Designing a nanobody against ferrous iron transport protein A

The binder covers a patch of bacterial ferrous iron transport protein A where a helical face meets a strand and neighbouring loops. The patch mixes hydrophobic side chains, arginines and exposed backbone.

Target sequence: MESVMKLSECRSGDIVLITEIDSHVSGTLRLRELGVLEGVDLKVIKSSNPMLLHVNESRIALDRELAAAISVNYMVSASGNQTC

Starting nanobody: EVQLLESGGGLVQAGDSLRLSCAASGRSVSDLAMGWFRQAPGKEREFVAAIIGTGGATYYADSVKGRFTISRDNAKNTVYLQMNSLKPEDTAIYYCAADRFPGVIGVDDPDDYDYWGQGTQVTVSS

Predicted structure:
């Protein structure tokens, strides 16, 4: 089993697939309401704090602590590598 | 129930500074995602600034970055918008907004915010 990557570890330009959201962390329900769900892809626009993400048709500012509750796989990395 | 009350608006001249206040009740401002929007006549409401998370991370619209500063004072349960180097195009009704989850906020869509103040008018004359 490959190690799980967190959204908080991603860099600007990365495109990732959300694989798991820790439902026990405060605020993850709001992420789901904003369209951030398992199986959804997103683009990291800025990897600062807050992180700026493009999801569906909108932009979301996300505190990096909450981003650590989100597991992802790369679809497109800034280096061009593809994972799962 | 969260209630938001803006104050500090007024008529100023270009180049002046103005500080808006948003007093919150019902919940601590550190437990909310807080932001400011503005609406000029005949235009849609647009995002200005947000402060989110327990650490108070800030995000600004490009049109105000470097001139406006959002901050919060947990002891007074108040969020501020310090507006420096004001321009006539900053003329608008300024709204305080909040969402019940402090760590995440949409920066494009006013419908992503649960709570709104009544608005305070800022007019910048040339």
């Amino acid at each position: 089993m490959e190690s799980v990557m967190k959204l908080s570890e991603c860099r600007s330009g990365d495109i990732v697939l959300i694989t798991e959201i820790d439902s026990h962390v405060s605020g993850t329900l709001r992420l789901r309401e904003l369209g951030v769900l398992e199986g959804v892809d997103l683009k990291v626009i800025k990897s600062s704090n807050p992180m700026l993400l493009h999801v569906n048709e909108s932009r979301i500012a996300l505190d990096r602590e909450l981003a650590a509750a989100i597991s992802v796989n790369y679809m497109v990395s800034a280096s061009g590598n593809q994972t799962c | 129930e969260v209630q938001l009350l803006e104050s500090g608006g007024g008529l100023v001249q270009a180049g002046d500074s103005l500080r808006l206040s948003c007093a919150a009740s019902g919940r601590s401002v550190s437990d909310l995602a807080m932001g400011w929007f503005r609406q000029a006549p005949g235009k849609e409401r647009e995002f200005v600034a947000a402060i989110i998370g327990t650490g108070g991370a800030t995000y600004y619209a490009d049109s105000v970055k470097g001139r406006f500063t959002i901050s919060r004072d947990n002891a007074k349960n108040t969020v501020y918008l310090q507006m420096n180097s004001l321009k006539p195009e900053d003329t608008a009704i300024y709204y305080c907004a909040a969402d019940r989850f402090p760590g995440v906020i949409g920066v494009d869509d006013p419908d992503d915010y649960d709570y709104w103040g009544q608005g305070t008018q800022v007019t910048v004359s040339s």

Numbering is sequential along each chain, without an antibody scheme. Binder positions 52 to 59 lie in CDR2, and 99 to 112 in CDR3. All structures and binding outcomes here are computed, and none is measured.

Variant 1. I52L changes a binder residue resting on target Pro50, Ala61, Leu62 and Asp63, while G103L replaces a glycine whose backbone hydrogen-bonds to Asp63. The short version: likely far worse binding. No reliable pose emerges, so the cause is unclear.

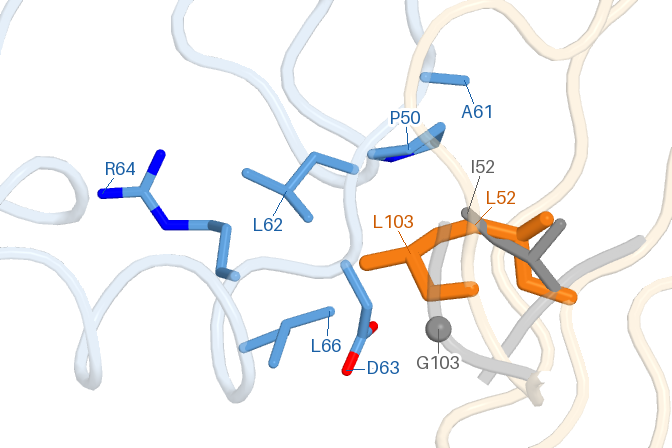
I52L and G103L, overlaid on the earlier pose near target Pro50 and Asp63, with old side chains gray, new ones orange and target residues blue. Throughout, dashed lines are the polar contacts of just the one model drawn; a bond that most other predictions lack is treated as absent in the text.

Variant 2. G103L comes with G106M, at a glycine grazing target Leu34, Arg59 and Ile60, and D112E, at an aspartate touching Arg30 and Leu34. According to the prediction, this variant binds worse than the starting design. Leu103 packs on Asp63, and Met106 on Leu34, Ser58 and Ile60. Glu112 forms a salt bridge with Arg30 but loses its backbone bond and Leu34 contact, and binder Phe101 leaves Gly27. These mixed changes single out no cause.

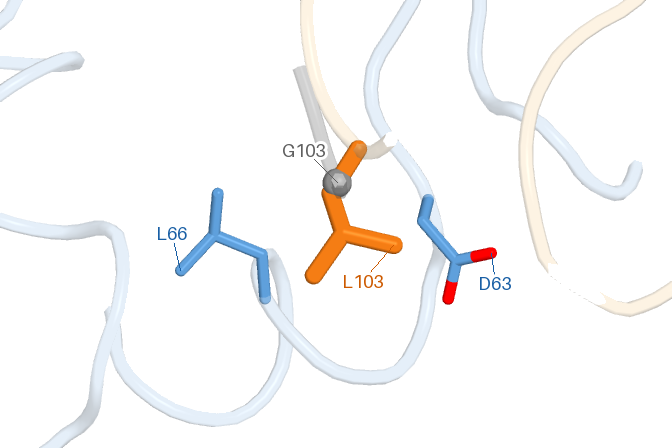
G103L beside target Asp63 and Leu66.

Variant 3. Y59L and F101D replace aromatics lying on target Leu52 and on Gly27 and Arg30, respectively, and G106M accompanies them. Together they produce a large predicted gain in binding, and all three are carried forward. Leu59 keeps the Leu52 contact, Asp101 hydrogen-bonds to the Gly27 backbone, and Met106 reaches Leu34, Ser58 and Ile60. An acid near Arg30 and better hydrophobic filling may both help, but their shares are unknown.

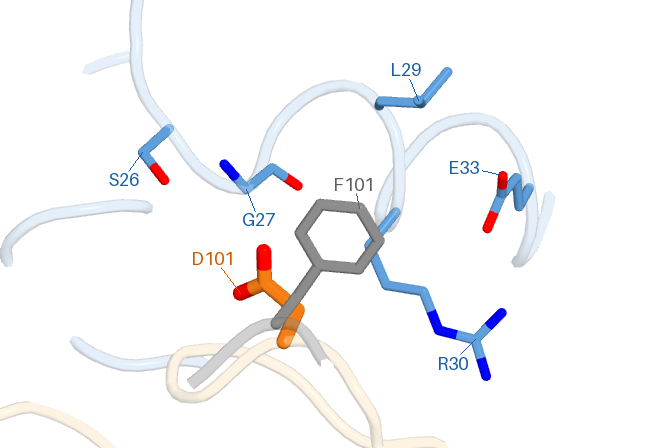
F101D with target Gly27, Arg30 and Glu33.

Variant 4. I105M alters a residue that pairs its backbone with target Ala61. The edit makes predicted binding weaker. The hydrogen bond survives, so contacts do not explain the loss. Isoleucine's beta branch may favor the extended shape needed for strand pairing.

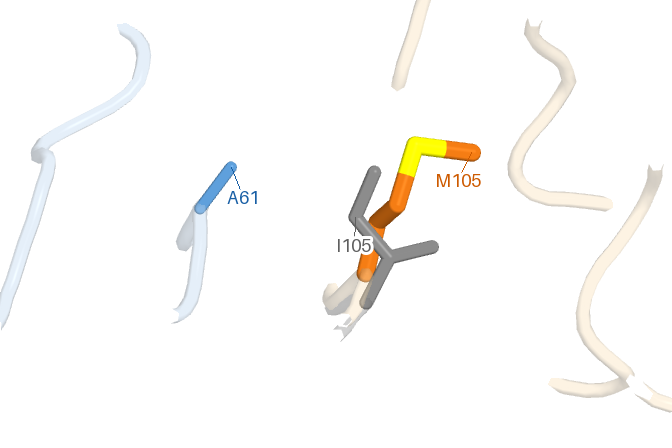
I105M beside target Ala61.

Variant 5. I52V, L59F and I105L change the binder residues by target Pro50, Leu52 and Ala61, respectively. The likely result is far worse binding. The model finds no dependable pose, so even substitutions that stay hydrophobic can be costly in combination.

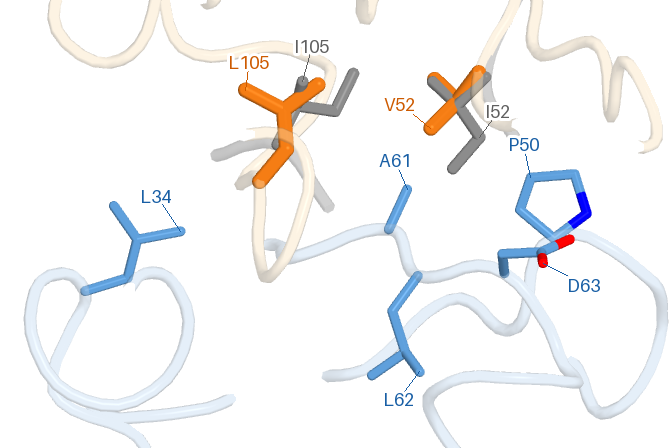
I52V and I105L, overlaid on the earlier pose near target Pro50, Ala61 and Leu62.

Variant 6. L59R puts a charge where the binder packs on target Leu52. This variant is predicted to bind far worse than the best design so far. Its pose is uncertain, but arginine plausibly suits neither that hydrophobic spot nor the nearby positive Lys46 and Arg59 of the target.

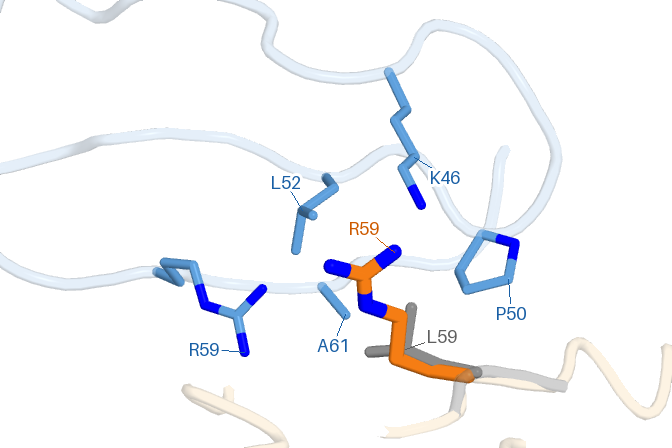
L59R, overlaid on the earlier pose near target Lys46, Leu52 and Arg59.

Variant 7. A57V enlarges a residue on target Asn49 and Pro50, while D99Y and D108G replace acids paired with Arg30 and Arg59. The set produces a large loss in modelled binding. Val57 keeps its contacts and Tyr99 packs on and hydrogen-bonds to Arg30, but Gly108 has no lasting partner. Losing both salt bridges is a likely reason.

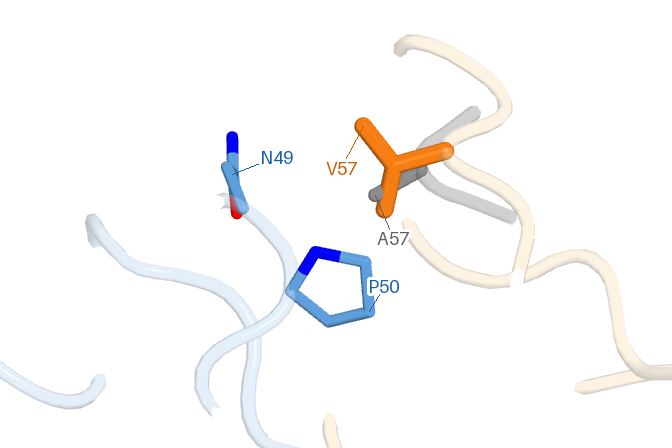
A57V beside target Asn49 and Pro50.

Variant 8. D101S changes the acid touching target Gly27 and Arg30, and V104T changes a valine nestled among Arg30, Leu31, Leu62 and Leu66. They make predicted binding much weaker. Ser101 loses steady contact, and Thr104 no longer packs on Leu66. Threonine resembles valine in shape, but its hydroxyl is probably unwelcome among leucines; either edit could be responsible.

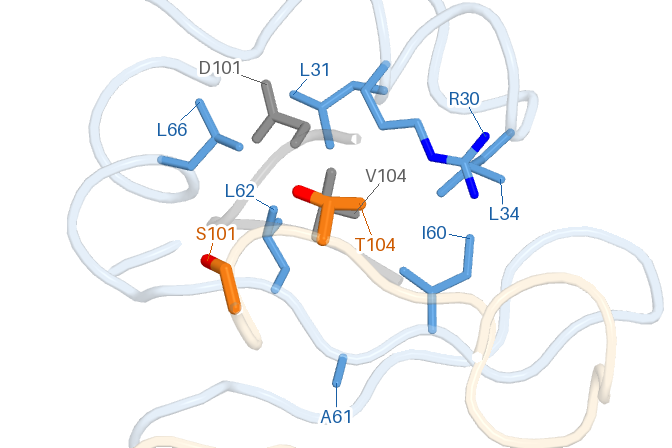
V104T and D101S with target Arg30, Leu31, Leu62 and Leu66.

Variant 9. D101N neutralizes that same acid, and M106P replaces the methionine spanning target Leu34, Ser58 and Ile60. In short, binding is likely worse. Asn101 stays on Arg30 without the Gly27 hydrogen bond, and Pro106 packs only on Leu34. Lost charge, shorter reach or a constrained backbone could each contribute.

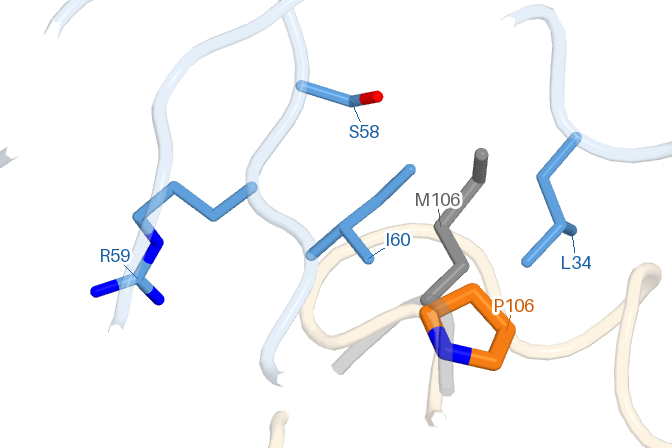
M106P with target Leu34, Ser58 and Ile60.

Variant 10. T58L changes a residue that only brushes target Asn49 and Pro50. According to the prediction, it binds better than the best design so far, and the edit is kept. Leu58 makes just as little contact, so the interface offers no explanation; an effect on the shape of CDR2 is possible.

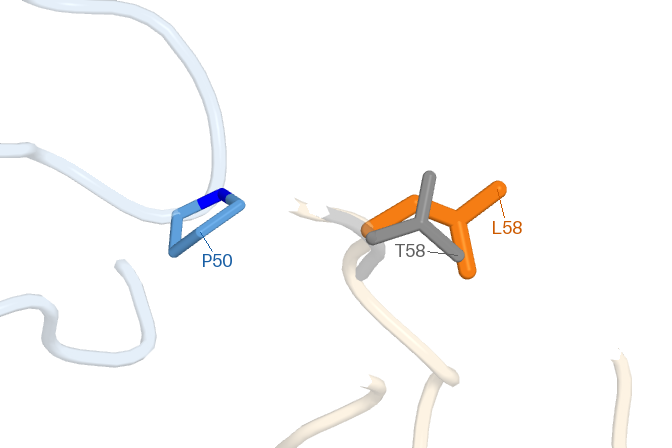
T58L near target Pro50.

Variant 11. V107L lengthens a residue that pairs its backbone with target Arg59 and packs on Arg59, Ile60 and Ala61. It produces a large predicted loss in binding. Leu107 keeps the backbone bond but trades Ile60 for Leu52. The compact, beta-branched valine probably fits this strand better.

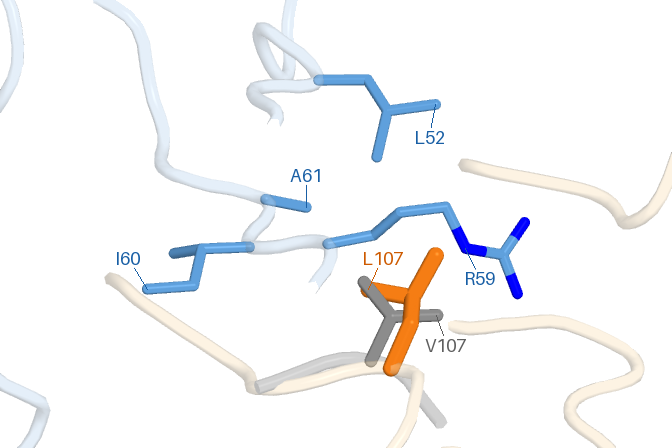
V107L with target Leu52, Arg59, Ile60 and Ala61.

Variant 12. R100N replaces an arginine that lies against target Arg30 and forms a salt bridge with Glu33, while D108Q replaces the acid paired with Arg59. The pair makes computed binding much weaker. Neither amide holds a steady contact. Removing the like charge beside Arg30 apparently cannot repay two lost salt bridges.

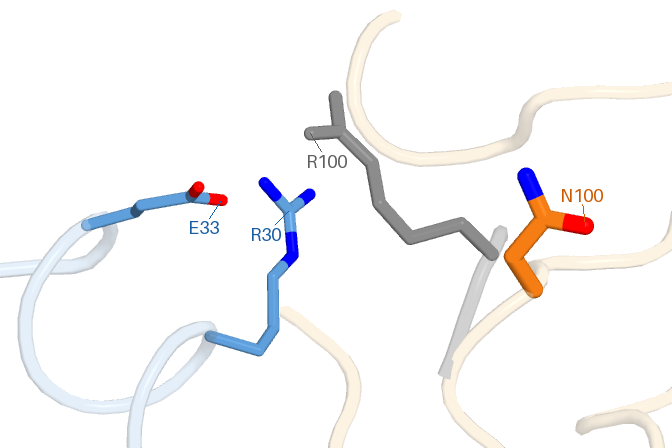
R100N with target Arg30 and Glu33.

Variant 13. G103A and I105T alter residues whose backbones bond to target Asp63 and Ala61, with Ile105 also packing on Ala61. The short version: likely far worse binding. Both hydrogen bonds persist, but Thr105 loses the packing and binder Arg100 leaves Arg30 and Glu33. A polar residue at 105 may unsettle the loop, though neither edit is tested alone.

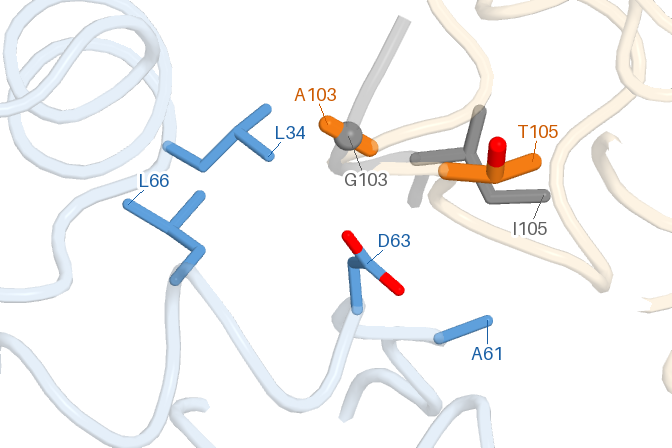
G103A and I105T with target Ala61 and Asp63.

Variant 14. G103L and D112E return, again changing the residues by target Asp63 and by Arg30 and Leu34. This variant is predicted to bind better than the best design so far, and both edits stay. Leu103 adds packing on Ser26, Asp63 and Leu66. Glu112 adds an Arg30 salt bridge while keeping its backbone bond and Leu34 contact. Variant 2 also carried these edits with Met106, so their value seems to depend on the intervening changes at 58, 59 and 101.

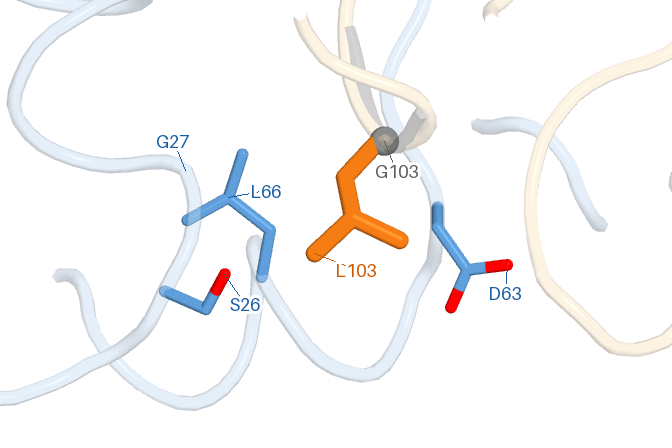
G103L with target Ser26, Asp63 and Leu66.

Variant 15. L58I changes the residue skimming target Asn49 and Pro50, D108Y replaces the partner of Arg59, and E112D shortens the acid on Arg30 and Leu34. They produce a large loss in predicted binding. Ile58 remains peripheral, Tyr108 packs on Leu52 and Arg59, and Asp112 retains only its salt bridge. Aromatic packing seems a poor substitute for charge at 108, although the other edits may contribute.

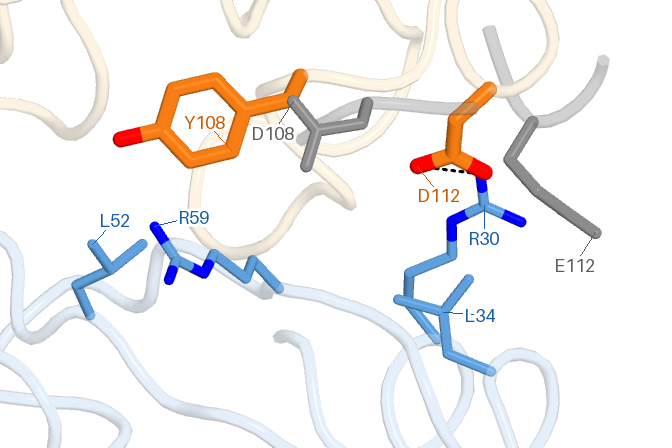
E112D and D108Y with target Arg30, Leu34, Leu52 and Arg59.

Variant 16. I52P, L58G and D101I replace residues lying on target Pro50 and Leu62, near Asn49, and on Arg30, respectively. They make predicted binding much weaker. No convincing pose is found. Proline and glycine could distort CDR2, and isoleucine removes a charge near Arg30.

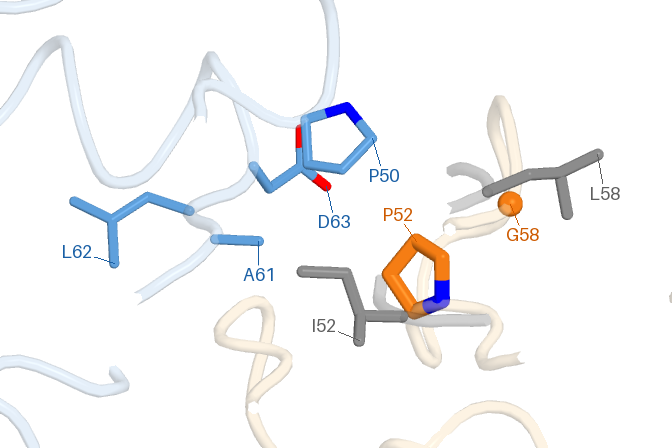
I52P and L58G, overlaid on the earlier pose near target Pro50 and Leu62.

The best design overall is variant 14, carrying T58L, Y59L, F101D, G103L, G106M and D112E. It is predicted to bind far better than the start, with a confidently modelled interface.

Final sequence: EVQLLESGGGLVQAGDSLRLSCAASGRSVSDLAMGWFRQAPGKEREFVAAIIGTGGALLYADSVKGRFTISRDNAKNTVYLQMNSLKPEDTAIYYCAADRDPLVIMVDDPDEYDYWGQGTQVTVSS

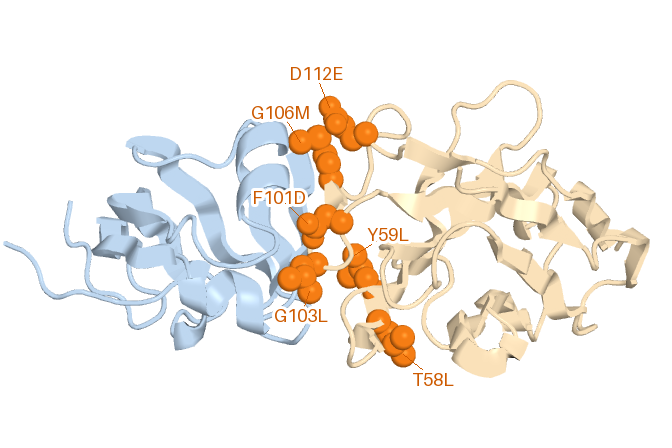
The final complex, with the target pale blue, the binder pale orange and changed side chains as orange spheres.

The predictions favor a CDR3 that pairs with the target's backbone, through binder positions 103, 105 and 107 against Asp63, Ala61 and Arg59. Along this stretch they favor hydrophobic side chains: Leu103 by target Leu66, Val104 among the leucines, Met106 reaching Leu34 and Ile60, and beta-branched Ile105 and Val107. Around it they favor complementary charges, with binder Asp99, Asp101 and Glu112 near Arg30, Asp108 against Arg59, and Arg100 against Glu33. In CDR2 they favor Ile52 on target Pro50 and Leu62, and leucines at 58 and 59.

Single edits argue against arginine at 59, methionine at 105 and leucine at 107. Combined edits suggest, less directly, avoiding replacement of Ile52, polar residues at 104 or 105, and loss of the acids at 101 and 108.